The target is a bacterial transcriptional regulator of the winged helix-turn-helix family. Its binding site takes in several helices, neighboring loops and a patch of strand, and offers a mix of hydrophobic side chains, exposed backbone and charges of both signs.

Target sequence: MNSKPEKIIFKGHIRLALSVLGGKWKLEILYYLRQATLRFSELQELMPEVRQKVLTEQLRELEHDGLVTRTVYAEVPPRVEYGATPYAHALLPVLEMLCDWGQEHEKRTEALAAAKEAQESR

The starting design, an 86-residue minibinder: MEELIEKFLKFHEELKEKYSKKGDPEAVRKVFDEVGKSNKENVKYVSTPKQAKELLKFTFKVLSKRLKEVGVKGVDSDELFEKLLQ

Folding the sequences together gives this model.
């Protein structure tokens, strides 16, 4: 008997989370939308490296998964806004932890690069 | 944190009145009302002063951008955020 089944209840919930939140841009989109309701063009301007078609697809997937709302206002021209749902707002602690880890990772890699350059310049 | 949010609400109304005189009043007031509505909804989900500061700083960025779209330029979002903190 090699298993520890009662103390390990990891049933692929990380995989499930990644199937919803994974991909190149979804967490960054949610980072912005939890702070303000935004038009597509405003979100595109915040994420200029993302092609328009890709951003549209990401927003559609987030809407389908209940993380983003899309609201169309009857104006001329029509105004379309995106916002984070209450369900998406529950991800705020996860977003903060990921941002914190990313900042520490960046500092670590910059320090390693600087140390290598200093030694190579001797 | 509640003090910072109340301070923002007061400042937001002051800015709305100020900038309505510098552009089309109806368009400017609409920008402020839309930004205010979005802020009011999202502030419900912040629980720390750090989160509140980040949300309000971003709110000023959105405000500055939308005011430019309706002809009010030269609005520095960082400056407005610093004035709020005073």

All structures and binding outcomes here are computed, not measured.

The binder meets the site with its second and third helices. Each mutant is made from the running best, meaning the best design so far, and its substitutions carry forward only if it improves on that design.

We begin with S38R. The binder's Ser38, on helix 2, makes a hydrogen bond to the backbone of target Thr37. The prediction is a large regression from the running best. The mutant has no reliable placement on the target, plausibly because arginine is too long for a spot where the binder comes so close to the target's main chain.

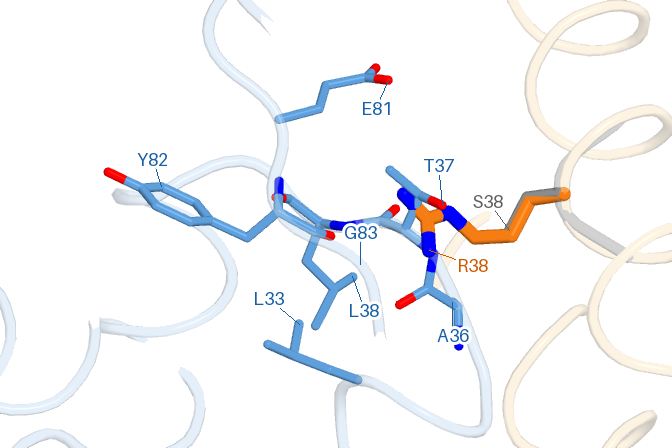
S38R near target Ala36, Thr37, Leu38 and Glu81, with the old side chain in gray, the new one in orange and target residues in blue. These views use one predicted model apiece and draw its polar contacts as dashes; only those that persist from model to model count as bonds in the text.

F58K changes a helix 3 phenylalanine that rests against target Tyr32, Gln35, Ala36, Leu38 and Leu46. If it goes ahead, the running best is expected to remain the better binder by far. No convincing complex emerges. This patch is largely nonpolar, so lysine would probably have to shed water from its charge with little in return.

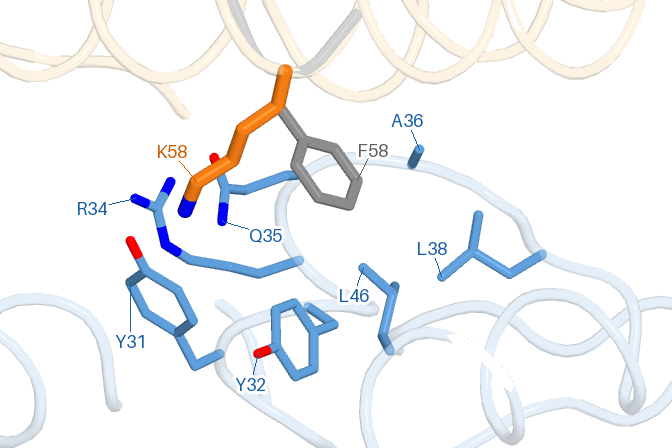
F58K among target Tyr32, Gln35, Ala36, Leu38 and Leu46.

F58M replaces the same ring, on the same patch, with methionine. Relative to the running best, it seems to leave predicted complex formation about where it was, so the starting design stays. Met58 still lies against target Tyr32, Gln35 and Leu46, though no longer Ala36 or Leu38. Elsewhere, binder Arg66 gains a salt bridge to target Glu81, while binder Asn42 and Gln51 give up contacts. A flexible hydrophobic chain can apparently stand in for the ring.

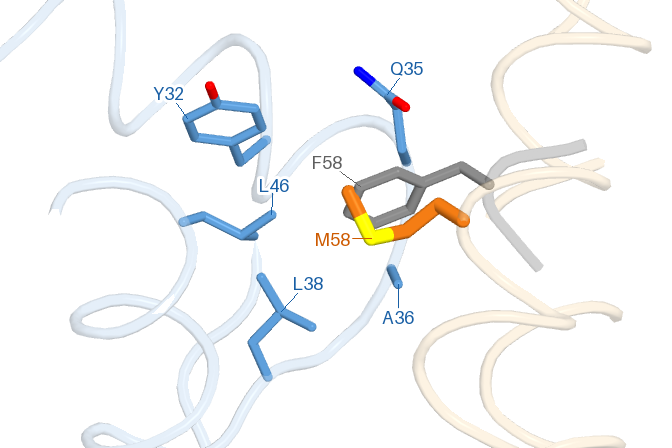
F58M with target Tyr32, Gln35, Ala36, Leu38 and Leu46.

Y45M puts methionine in place of a helix 2 tyrosine that leans on target Pro86 and His89. As I read the prediction, this is a heavy loss for binding. The bound arrangement becomes uncertain. Aromatic rings stack well against proline and histidine, and methionine may be unable to replace that flat face.

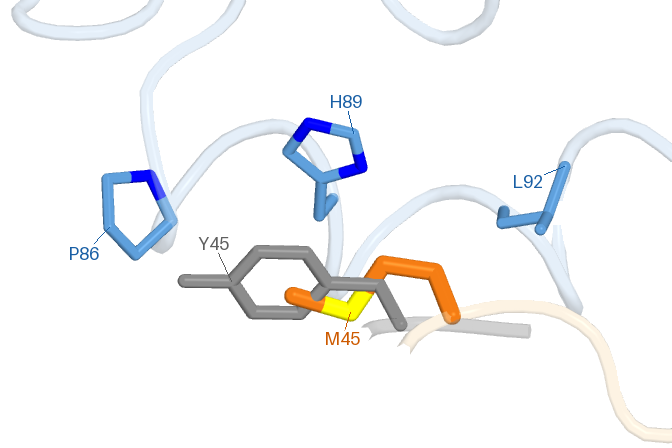
Y45M beside target Pro86, His89 and Leu92.

S38L returns to the serine that bonds to the backbone of target Thr37. It enters as a steep regression in modelled binding, with no trustworthy complex to inspect. Leucine's side chain adds bulk and cannot form a hydrogen bond, and either could be the trouble.

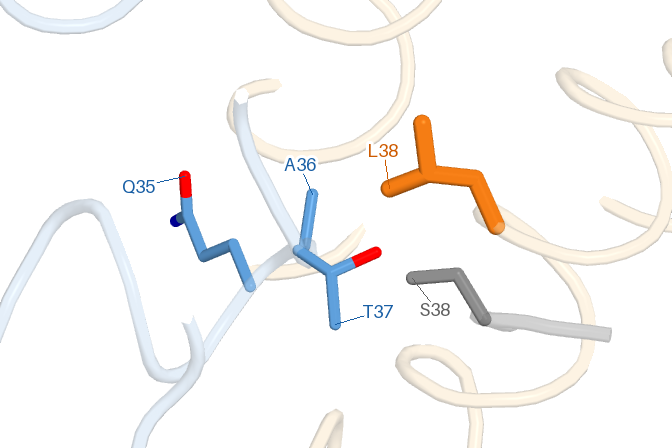
S38L beside target Gln35, Ala36 and Thr37.

The next mutant combines E34R, F58M and T59Q. Binder Glu34, on helix 2, forms salt bridges with target Arg39 and Arg79 but also lies near the target's acidic Glu75 and Glu81. On helix 3, Phe58 covers the patch around target Tyr32 and Leu46, while Thr59 has no lasting contact. If all three go ahead, the running best is predicted to be outperformed, so they carry forward together.

Arg34 lies against target Tyr73 and pairs with Glu75, Met58 touches target Gln35 and Leu46, and Gln59 hydrogen-bonds to the backbone of Gln35. Other contacts shift too: binder Arg66, for example, trades its bond to the target's Thr37 backbone for a salt bridge with Glu81. Glutamine's longer reach to the backbone is an appealing explanation, but no single substitution can take the credit.

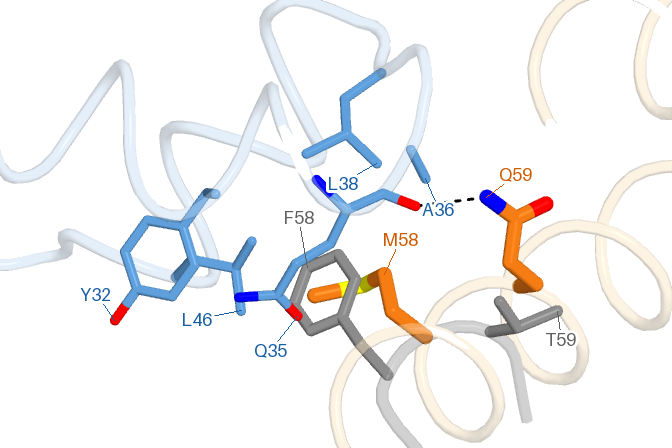
F58M and T59Q with target Tyr32, Gln35, Ala36, Leu38 and Leu46.

S38N, M58V and K65R also arrive together. Binder Ser38 hydrogen-bonds to target Thr37, Met58 sits against target Gln35 and Leu46, and Lys65, on helix 3, pairs with target Glu45. Relative to the running best, the trio seems to strongly disfavor the modelled complex, and it is dropped. There is no dependable pose to examine. Asparagine may crowd the target's loop, or valine may fall short of the patch, but the three effects cannot be separated.

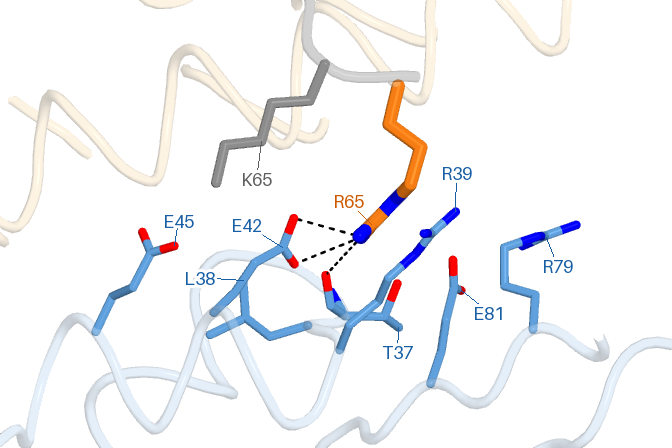
K65R, one of this mutant's substitutions, with target Arg39, Glu42 and Glu45.

R66A shortens a helix 3 arginine that forms salt bridges with target Glu42 and Glu81 and lies against target Arg39 despite their shared charge. The way I see it, this is a major predicted loss for binding. The binder no longer settles into a clear position, which suggests that the salt bridges are worth much more than any relief from repulsion.

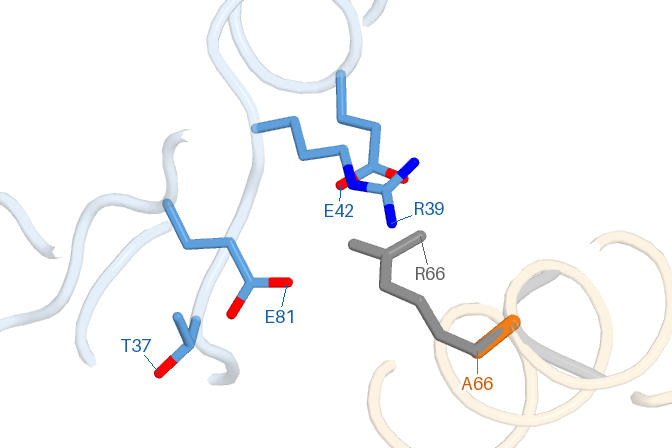
R66A with target Thr37, Arg39, Glu42 and Glu81.

R66S swaps the same partner of target Glu42 and Glu81 for a small polar residue. The computed verdict is a large regression from the running best, again without a well-defined complex. A hydroxyl can make hydrogen bonds, but it probably cannot make up for arginine's charge and reach.

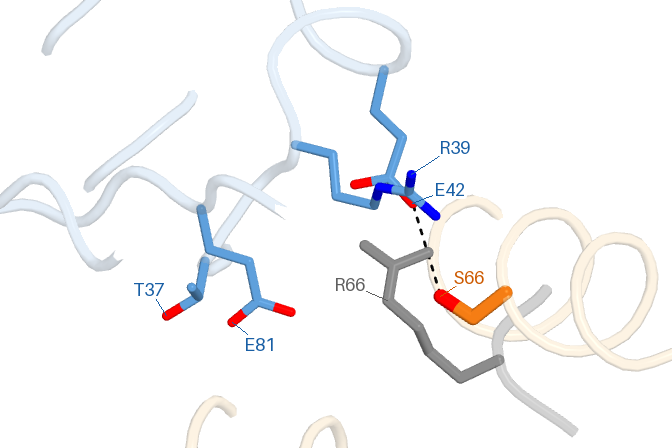
R66S with target Thr37, Arg39, Glu42 and Glu81.

E54K reverses a charge on helix 3. Binder Glu54 hydrogen-bonds to target Tyr31, pairs with Arg34 of the target and sits near its like-charged Glu96. If this goes ahead, the running best is expected to be roughly matched, so glutamate stays. Lys54 keeps the bond to Tyr31, while the salt bridge and the repulsion both disappear. These changes may cancel, or neither may matter much.

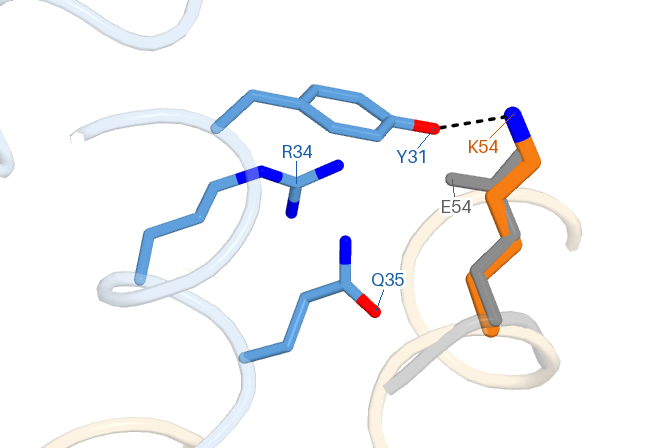
E54K near target Tyr31, Arg34 and Gln35.

S38H puts a polar ring where serine hydrogen-bonds to both the backbone and the side chain of target Thr37. Relative to the running best, it is predicted to disfavor complex formation, though less severely than arginine or leucine did. His38 presses against Thr37 and still bonds to its side chain, but the backbone bond is gone. Histidine seems to do only part of the job of the smaller serine.

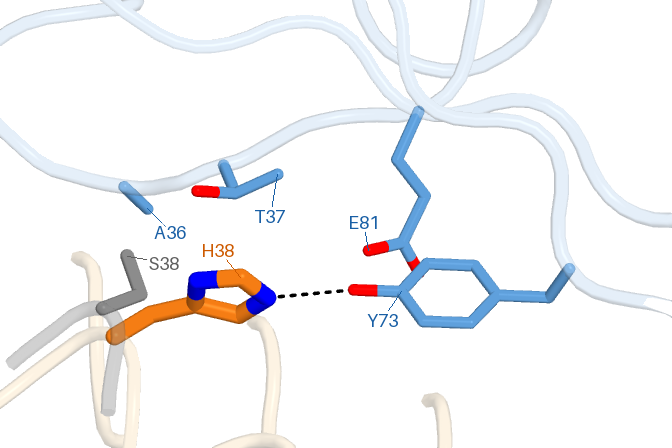
S38H with target Ala36, Thr37, Tyr73 and Glu81.

E54S trims the binder glutamate that contacts target Tyr31 and Arg34. I read this prediction as a non-event for binding, and the substitution is not kept. Ser54 gives up those partners and hydrogen-bonds to target Gln35. With negative, positive and neutral residues faring alike, charge at this position appears to count for little.

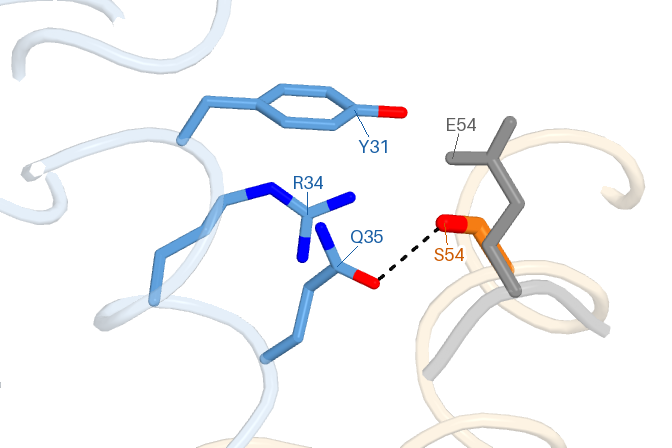
E54S near target Tyr31, Arg34 and Gln35.

R66Y sets an aromatic side chain where arginine bridges target Glu42 and Glu81. This one goes down as a severe regression in predicted binding, and no credible docked structure results. Tyrosine offers size and a hydroxyl yet fares as poorly as alanine and serine, pointing to a well-placed positive charge as the likely requirement.

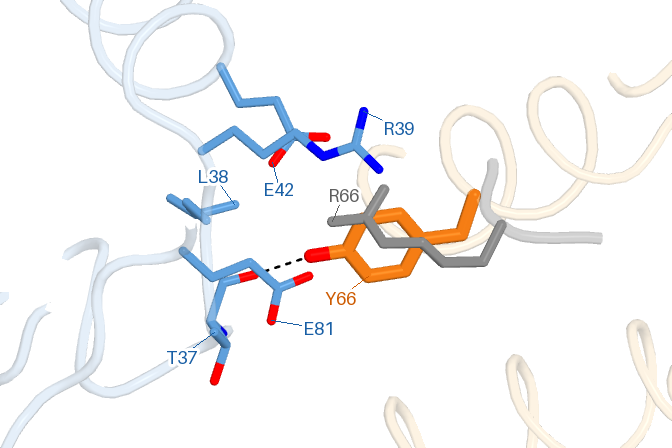
R66Y with target Thr37, Leu38, Arg39, Glu42 and Glu81.

L55V shortens a helix 3 leucine that rests on target Gln35. If it goes ahead, the running best is predicted to be outperformed, so this mutant takes its place. Val55 still touches Gln35. Binder Asn42 now nestles against Gln35 too, binder Gln51 regains a hydrogen bond to target Glu96, and binder Glu54 is no longer close to that acid. The smaller side chain may let its neighbors seat more comfortably.

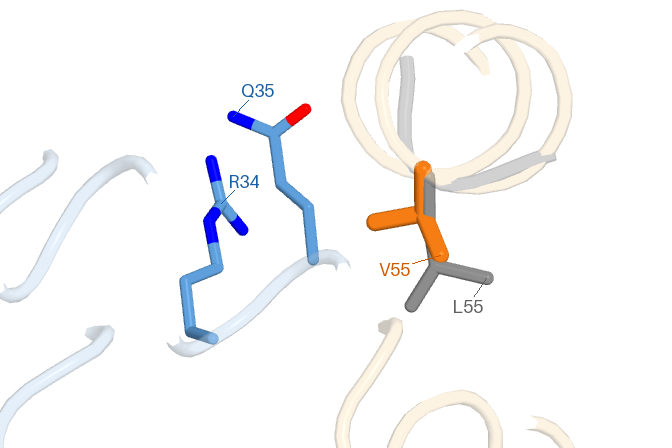
L55V beside target Arg34 and Gln35.

K30R exchanges one positive residue for another on helix 2. Lys30 pairs with target Glu75 in the starting design but has no persistent partner in the running best. The substitution seems to disfavor the computed complex, and lysine stays. Arg30 finds no regular partner either, so the contacts do not explain the decline.

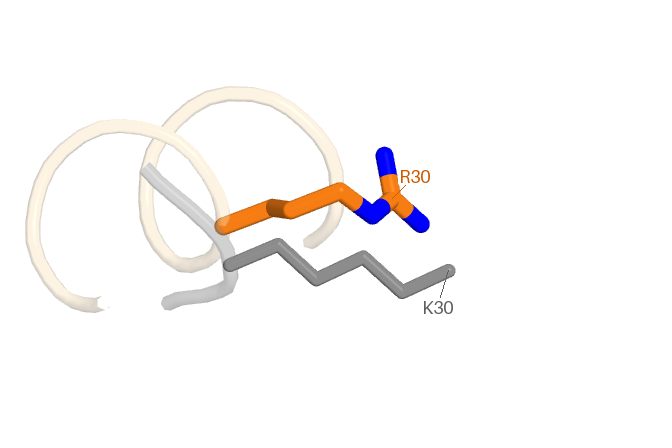
K30R on the binder, with no target residue near enough to draw.

R34Q changes the binder arginine that lies against target Tyr73 and pairs with Glu75. The way I see it, this is a predicted gain for binding, and the mutant becomes the running best. Gln34 rests against target Arg79, and binder Lys30 takes over the salt bridge to Glu75. Binder Tyr45 and Gln51 pick up contact with target Pro86 and Leu92, respectively, although binder Ser38 loses its bond to the Thr37 side chain and binder Glu69 its bridge to Arg79.

The target carries both charges around this position, so either charge on the binder risks some repulsion. A neutral, polar side chain may sidestep that conflict.

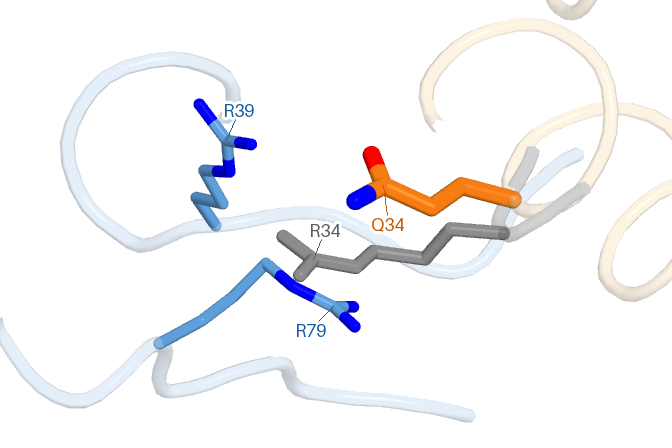
R34Q near target Arg39 and Arg79.

V62A pares down a helix 3 valine that only grazes target Ala36, Leu38 and Glu42. The modelled result is a large regression from the running best, with the binder's placement left unresolved. Such light contacts hardly explain so large an effect. Valine may fill a small hollow or brace the interface residues around it.

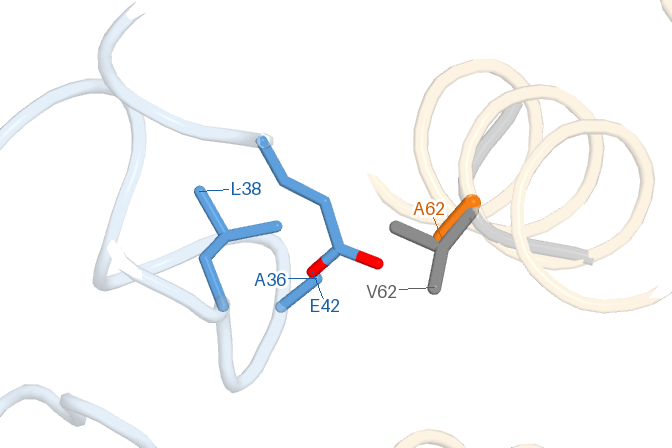
V62A facing target Ala36, Leu38 and Glu42.

P49L replaces a helix 3 proline that has no consistent contact with the target. If it goes ahead, the running best should be about matched in predicted binding, so proline stays. Leu49 does not engage the target either, which probably accounts for the indifference.

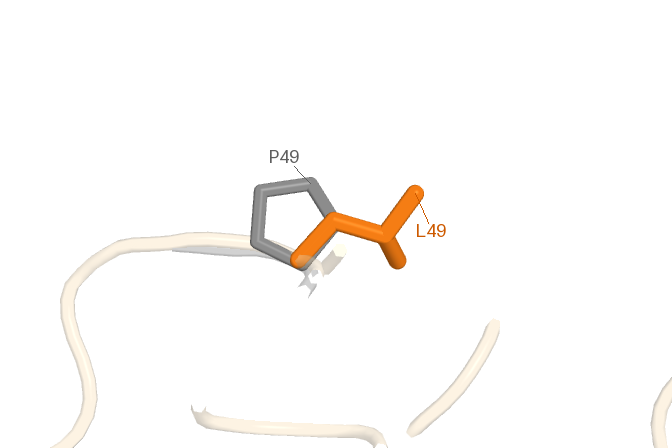
P49L on the binder, with no target residue within drawing distance.

F32H alters a helix 2 phenylalanine with no sustained target contact. Relative to the running best, it seems to leave modelled complex formation essentially unaffected, and it is not carried forward. His32 also stays clear of the target. The salt bridge between binder Lys30 and target Glu75 drops out, hinting that this pairing is dispensable.

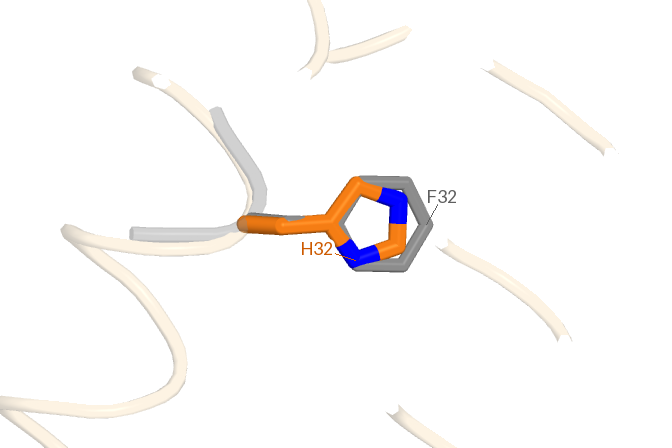
F32H on the binder, with no target residue close enough to show.

The overall best is the design that emerges from R34Q. It differs from the start by E34Q, L55V, F58M and T59Q, and it is predicted to be a far better binder, with a confidently modelled interface.

Final sequence: MEELIEKFLKFHEELKEKYSKKGDPEAVRKVFDQVGKSNKENVKYVSTPKQAKEVLKMQFKVLSKRLKEVGVKGVDSDELFEKLLQ

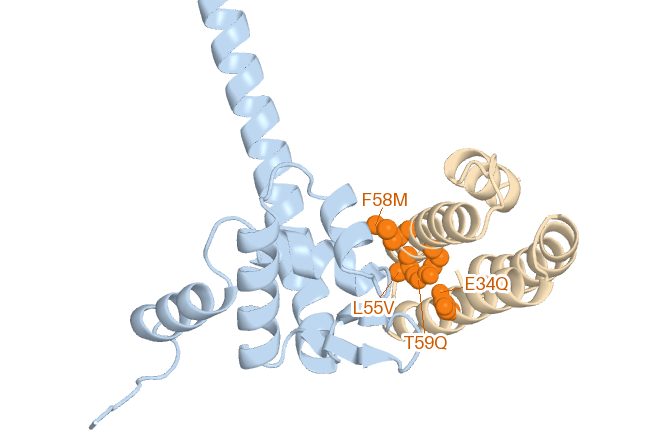
The final complex, with the target in pale blue, the binder in pale orange and the side chains of Gln34, Val55, Met58 and Gln59 as orange spheres.

So what does this target want from a binder? On helix 2, the predictions favor a small hydrogen-bonding residue at position 38, where serine meets the backbone of target Thr37, and an aromatic ring at 45, against target Pro86 and His89. At position 34, amid the target's mixed charges, they prefer neutral glutamine to arginine.

On helix 3, they favor a sizable hydrophobic residue at 58, with phenylalanine and methionine serving about equally on the patch around target Tyr32 and Leu46. They also favor arginine at 66, reaching target Glu42 and Glu81. Size matters in both directions, since valine is preferred to the larger leucine at 55 and to the smaller alanine at 62. Glutamine at 59 adds a hydrogen bond to the backbone of target Gln35, though its contribution is never tested alone.

The predictions argue against adding bulk at binder position 38, putting lysine into the hydrophobic patch at 58, removing the ring at 45, shrinking Val62 or giving up the charge at 66. Arginine at 30 is also disfavored, for no evident reason. Positions 32, 49 and 54 tolerate the substitutions tried, with no predicted benefit to binding.